Scientist: Which surface does this binder cover? The target is a response regulator from Sphingorhabdus sp., possibly just one domain of it.

Target sequence: MLQGKRILLVEDEAIIAMMLEDMVVKLEGIAIGPATNVQSGMDMARMEDFDAAVLDVNLGDGTSIEIADLLTERHIPFILATGYDATTQNTHKAPILQKPYMMRDLELALSQIFCRIKTN

Starting binder, a 72-residue minibinder: QSSEELRRAYEIMKENPDQVENAFDRLKKRLGVKSYDELFKKLKKEREKPKKYRLAFLFLLIFLEYKREKNQ

Colleague: It covers a hydrophobic patch formed by the target's helical residues A14, I15, I16, M18 and M19 and its loop residues P100, Y101 and M102. Charged target residues such as E13, E21 and R104 line the rim. The binder approaches with helices 1, 2 and 4. Every structure and effect on binding here is computed, not measured.

Scientist: Is complex formation favoured or disfavoured by L27V/K51Q/R54Y?

Colleague: Strongly disfavoured, in the prediction. Binder L27 in helix 2 rests on target M18, while binder K51 and R54 only graze target E13, with R54 also near target Y84. The variant has no reliable placement on the target. The shorter valine may fall short of M18, but no single edit can be blamed.

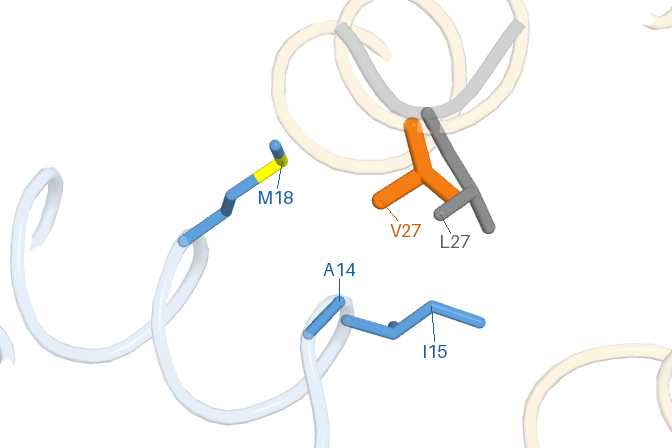
L27V beside target A14, I15 and M18, with the old side chain gray, the new one orange and target residues blue. These views use one predicted model apiece and draw its polar contacts as dashes; the text follows the consensus of the predictions, so the two can differ.

Scientist: Does R54N alone make a better or a worse binder?

Colleague: A much worse one, as modelled. Again no dependable complex emerges. Binder R54, in helix 4, only brushes target E13 and Y84, so its contacts don't explain so large a loss. The starting sequence remains the working design.

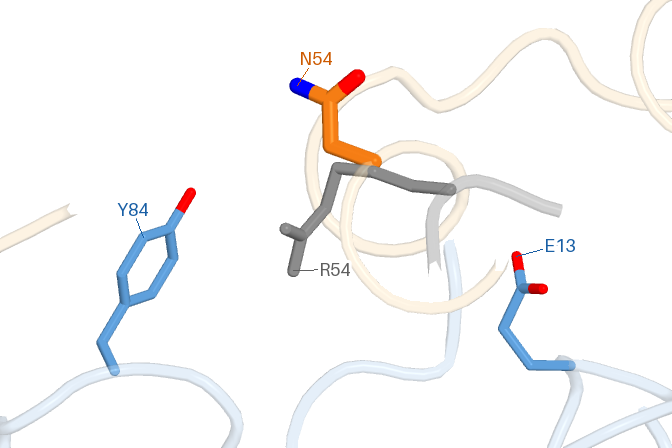
R54N with target E13 and Y84.

Scientist: What is the expected effect of S3E?

Colleague: Essentially none is expected. Neither serine nor glutamate at this spot in binder helix 1 keeps contact with the target, so the new charge has no evident partner. The edit isn't kept.

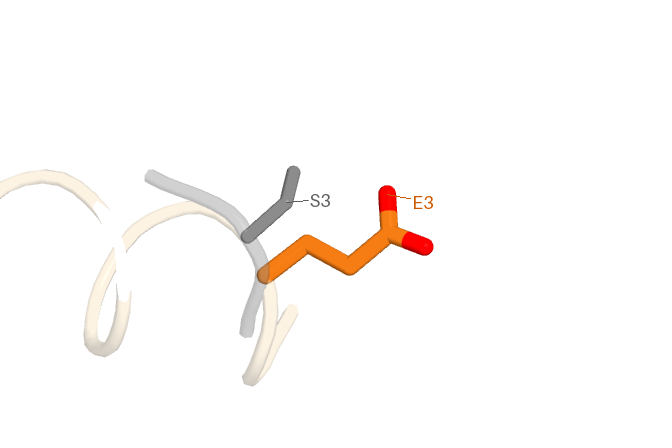
S3E, with no target residue close enough to be drawn.

Scientist: Where does Q19I/S35T/K51R land relative to the working design?

Colleague: Above it in the predictions, so it becomes the working design. Binder Q19 in helix 2 lies against target M19 and M23 and hydrogen-bonds to the M19 backbone. Isoleucine gives up that bond but extends its packing to target D22, K26 and M103. Binder N22 also gains a hydrogen bond to target D22.

In the binder's loop, R51 forms salt bridges with target D12 and D56 and a hydrogen bond to the target's N58 backbone, though it sits near the like charge of target K99. Binder T35 stays off the interface. Broader hydrophobic packing and arginine's reach into an acidic site could both help, but their shares can't be separated.

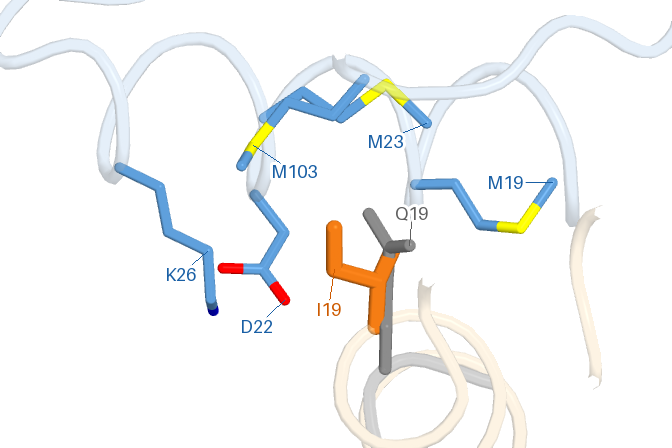
Q19I among target M19, D22, M23, K26 and M103.

Scientist: Does E11M/I12M/F59M favour the complex or disfavour it?

Colleague: Neither, by prediction, and the edits are dropped. In binder helix 1, position 11 still lies against target M102. The methionine at binder position 12 keeps target Y101 and M102 but trades P100 for M19 and M23. In helix 4, binder M59 meets target I15, M19 and P100, as phenylalanine does. Flexible methionines seem able to cover this patch, though gains and losses may cancel.

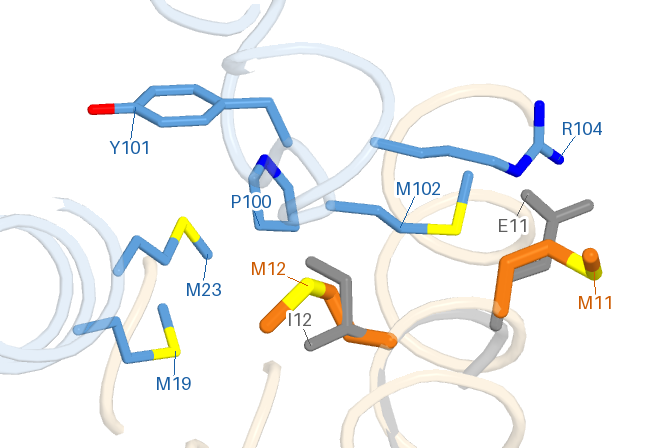
I12M and E11M with target M19, M23, P100, Y101, M102 and R104.

Scientist: Is the binder better or worse with R54G?

Colleague: It is predicted to be worse. Binder position 54 remains on the fringe of target E13. Elsewhere, binder F59 loses target I15 and binder I19 loses target M23, while binder I12 gains target M19. Arginine suits helices better than glycine or asparagine, so it may support helix 4, but that is an inference.

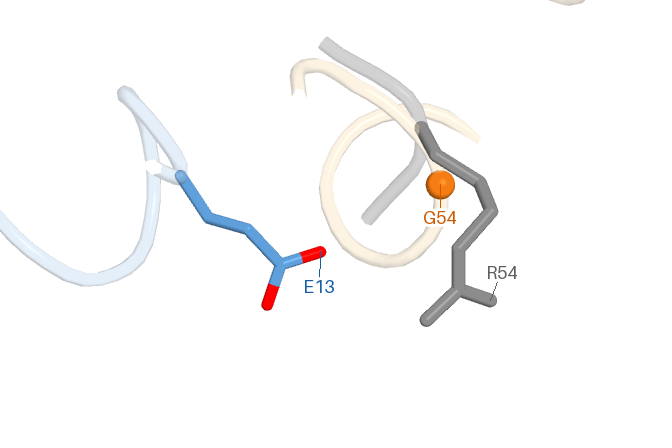
R54G near target E13.

Scientist: What should Q1E/Y53M/L55Q do to binding?

Colleague: It is expected to diminish binding sharply. Binder position 1 loses its faint touch on target Y84, and binder M53 only skims target A14, where tyrosine packs. Binder Q55 retains leucine's contacts with target E13 and I16, but puts a polar amide against that isoleucine. The backbone hydrogen bond between binder K52 and target A14 disappears, as do the contacts of binder F59 with target I15 and binder N22 with target D22. Together the edits seem to loosen the grip around helix 4.

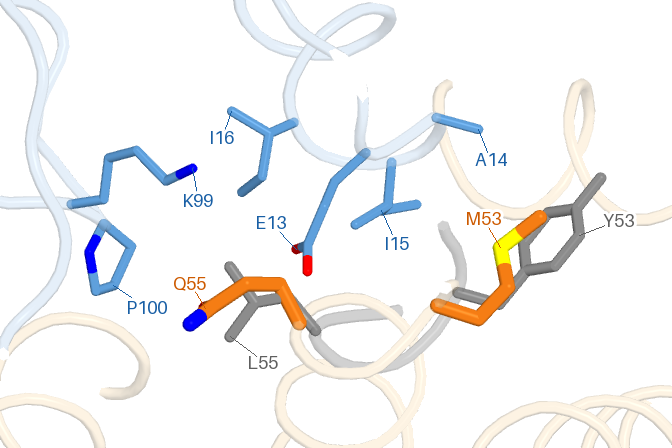
L55Q and Y53M with target E13, A14, I15, I16, K99 and P100.

Scientist: How does Q1F/I19R/R51N compare with the working design?

Colleague: It is predicted to land far below. Binder F1 finds no lasting contact. Binder R19 gains a salt bridge to target D22, but loses target M103 and brings its charge close to target K26. Binder N51 gives up arginine's links to target D12, D56 and N58. The new salt bridge apparently can't offset the combined changes.

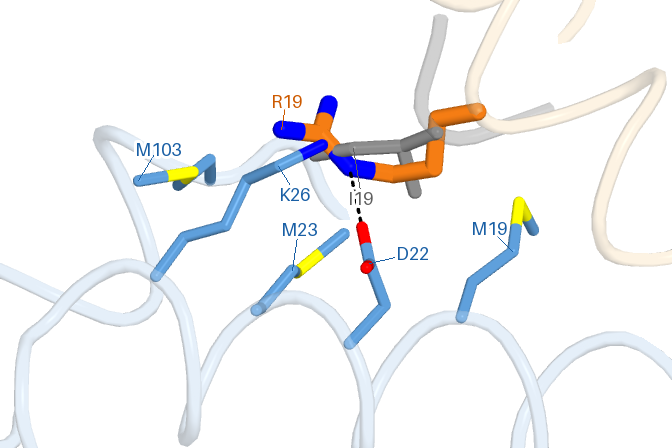
I19R among target M19, D22, M23, K26 and M103.

Scientist: Is association favoured by R54H/L55E/A56V?

Colleague: It is heavily disfavoured in the model. Binder H54 has no persistent contact, and binder E55 leaves target E13 and I16 for a salt bridge with target K99. The bulkier binder V56 touches target E13 as well as I15. Binder R47 gains a salt bridge to target E13, but binder K52 and Y53 lose target A14, and binder F59 loses target I15. Helix 4 seems to shift, exchanging a close fit for charge pairs at the rim.

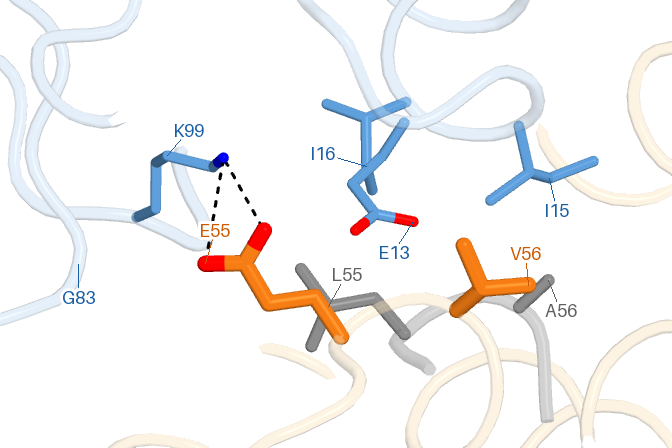
L55E and A56V with target E13, I15, I16, G83 and K99.

Scientist: Does R8Y make a better or a worse binder?

Colleague: A far worse one, by prediction. Binder R8 in helix 1 lies along target Q98 and P100. Tyrosine keeps P100 and hydrogen-bonds to the target's Y101 backbone, but loses Q98. Binder E5 and I12 both come off target P100, and I12 also loses target Y101. The rigid ring may disturb how helix 1 sits on this loop.

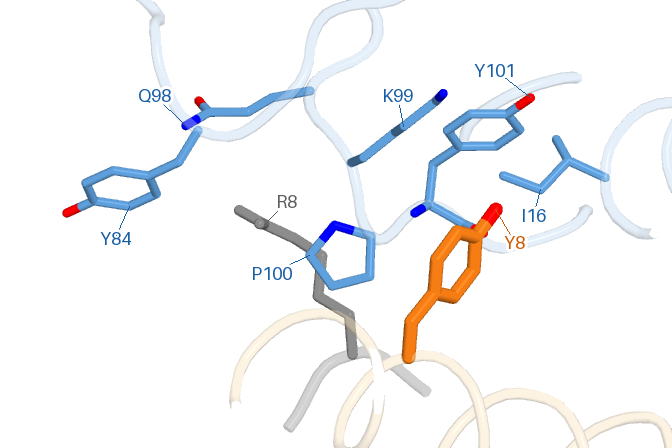
R8Y with target I16, Y84, Q98, K99, P100 and Y101.

Scientist: What effect is expected from R30L?

Colleague: No real change is expected, so R30 stays. Both side chains pack from binder helix 2 onto target M18. That suggests arginine's hydrocarbon stem makes the contact, and leucine can stand in for it.

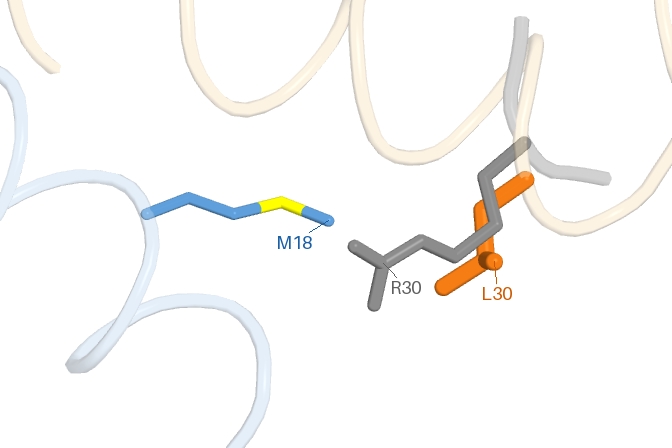
R30L beside target M18.

Scientist: Where does F59M land on its own?

Colleague: Below the working design, as computed. Binder M59 keeps target I15 and M19 but loses P100, and binder E15 loses its salt bridge to target R104. The phenyl ring may span the gap between the target's helix and loop more reliably. Methionine does reach P100 when E11M/I12M accompanies it, so its fit seems to depend on its neighbours.

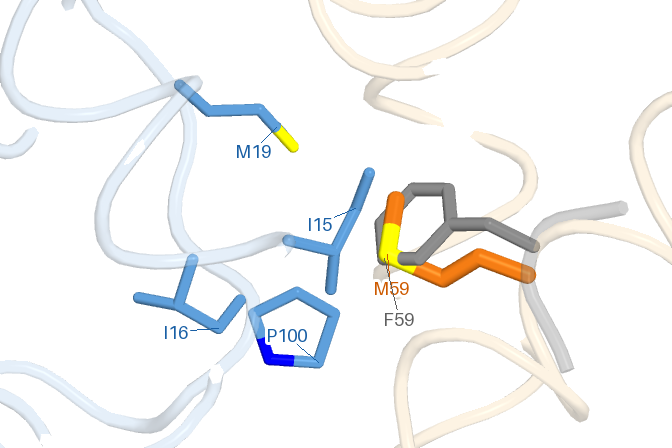
F59M with target I15, I16, M19 and P100.

Scientist: Is the complex favoured or disfavoured by E5R?

Colleague: Disfavoured, the prediction says. Either residue in binder helix 1 rests on target P100. Elsewhere, binder I19 loses target M23 and binder I12 gains target M19. A positive charge near target K99 could be unwelcome, but the contacts offer no clear explanation.

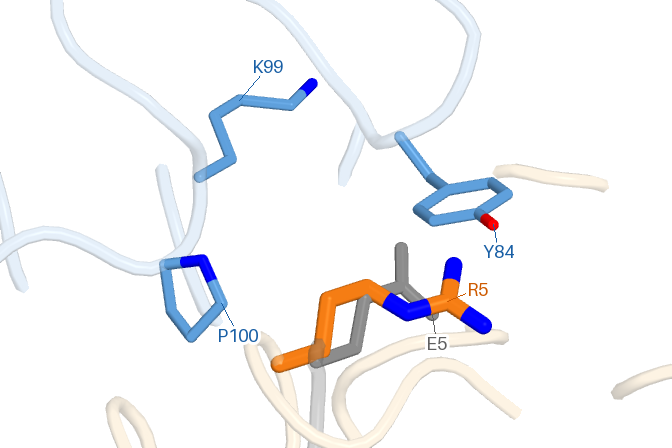
E5R with target Y84, K99 and P100.

Scientist: Better or worse with K52E?

Colleague: Neither; predicted binding stays comparable, and K52 is retained. This binder loop residue hydrogen-bonds to target A14 backbone to backbone. The bond survives the charge reversal, which probably explains why the side chain matters little.

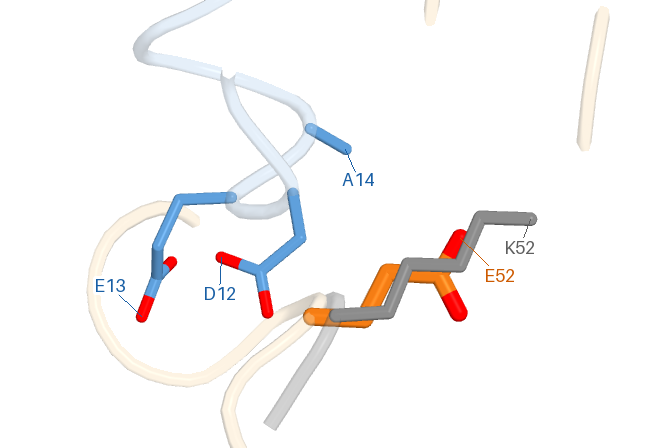
K52E with target D12, E13 and A14.

Scientist: What is the expected effect of Q1F/R30F/R51H?

Colleague: It is expected to weaken binding. Binder F1 has no stable contact, and binder F30 still lies on target M18. Binder H51 only grazes target D12 and E13, giving up arginine's salt bridges and backbone hydrogen bond, and binder F59 loses target I15. The shorter, mostly neutral histidine is a plausible cause, but it isn't tested alone.

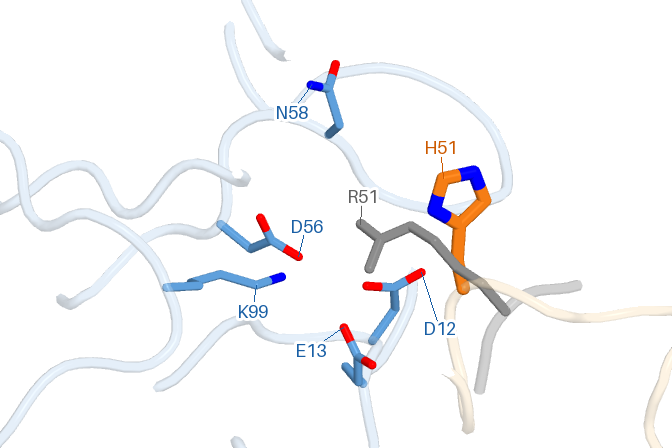
R51H with target D12, E13, D56, N58 and K99.

Scientist: Where does I12Y/I19N/L55E land?

Colleague: Far below the working design, as predicted. No trustworthy binding position emerges. The edits replace the aliphatic side chains of binder I12 on target P100 to M102, binder I19 on target M19 and M23, and binder L55 on target I16. Adding bulk, polarity and charge together probably spoils the fit to the hydrophobic patch.

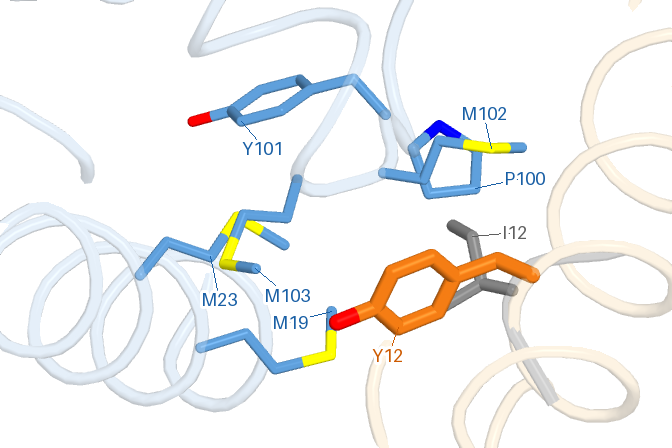
I12Y laid onto the earlier design's pose, with target M19, M23, P100, Y101, M102 and M103.

Scientist: Does A23I/R26M/F59K favour complex formation?

Colleague: It is predicted to disfavour it strongly. The model can't settle on a bound arrangement. Isoleucine may crowd target I15, where binder A23 sits. Methionine can't reproduce the salt bridge from binder R26 to target E21, and lysine at binder position 59 would put a charge among target I15, M19 and P100. Any of these could contribute.

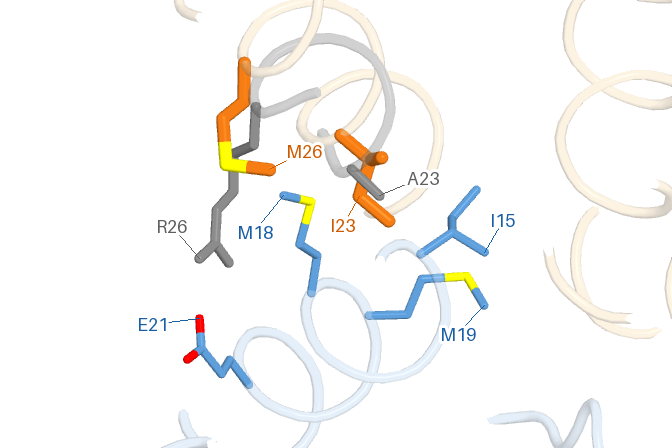
R26M and A23I laid onto the earlier design's pose, with target I15, M18, M19 and E21.

Scientist: Does F24L make a better or a worse binder?

Colleague: A better one in the prediction, and it becomes the working design. Leucine in binder helix 2 packs on target I15, as phenylalanine does, and binder I12 gains target M19. The smaller side chain may let the helices settle more comfortably. That I12 contact also appears in variants that fare worse, though, so it can't explain the gain by itself.

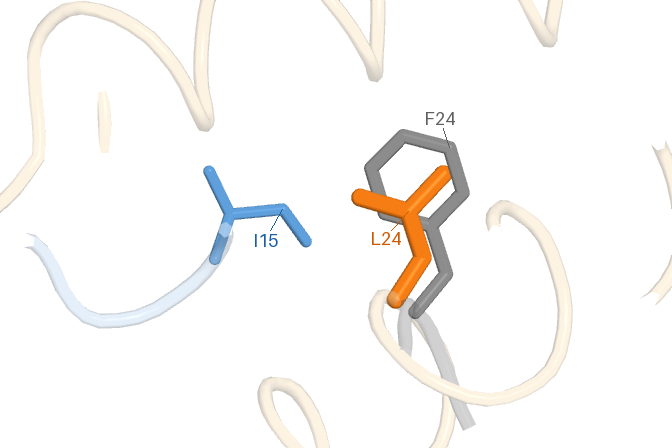
F24L beside target I15.

Scientist: Which design is best overall?

Colleague: The one carrying Q19I/F24L/S35T/K51R. It is predicted to bind better than the start, with a confidently modelled interface.

Final binder: QSSEELRRAYEIMKENPDIVENALDRLKKRLGVKTYDELFKKLKKEREKPRKYRLAFLFLLIFLEYKREKNQ

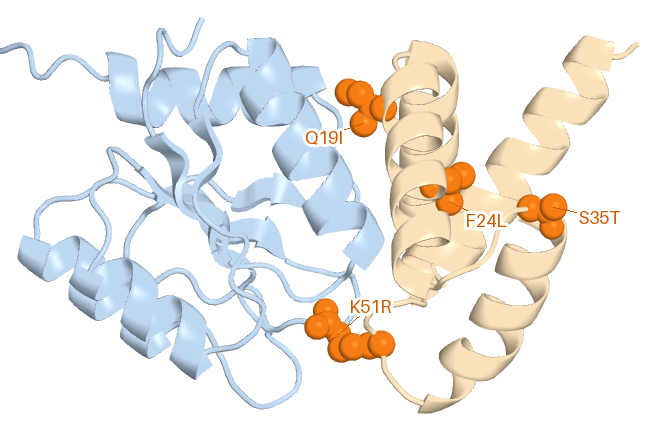
The whole final complex, with the target pale blue, the binder pale orange and side chains that differ from the start as orange spheres.

Scientist: So what does this target want from a binder?

Colleague: The predictions favour hydrophobic cover for the target's central patch. Binder A23, L24 and A56 surround target I15, with leucine preferred to phenylalanine at 24. Binder F59 spans target I15, M19 and P100, while binder I12 and I19 cover the target's P100 to M102 loop and methionines. Binder L27 lies on target M18, Y53 on target A14 and L55 on target I16. Several of these positions change only in groups, so their individual worth is uncertain.

At the rim, the predictions favour keeping binder E5, R8 and R54, although R54 makes little contact. Binder E15 and R26 pair with target R104 and E21. Arginine also looks useful at binder position 51, where it keeps its hydrogen bond to target N58 in the final model, though not its salt bridges. Binder positions 3, 30 and 52 tolerate the single edits tried.

The predictions argue against tyrosine at binder position 8, a positive charge at 5, asparagine or glycine at 54, and combinations that put polar or charged side chains at 19, 55 or 59, even when they create a new salt bridge.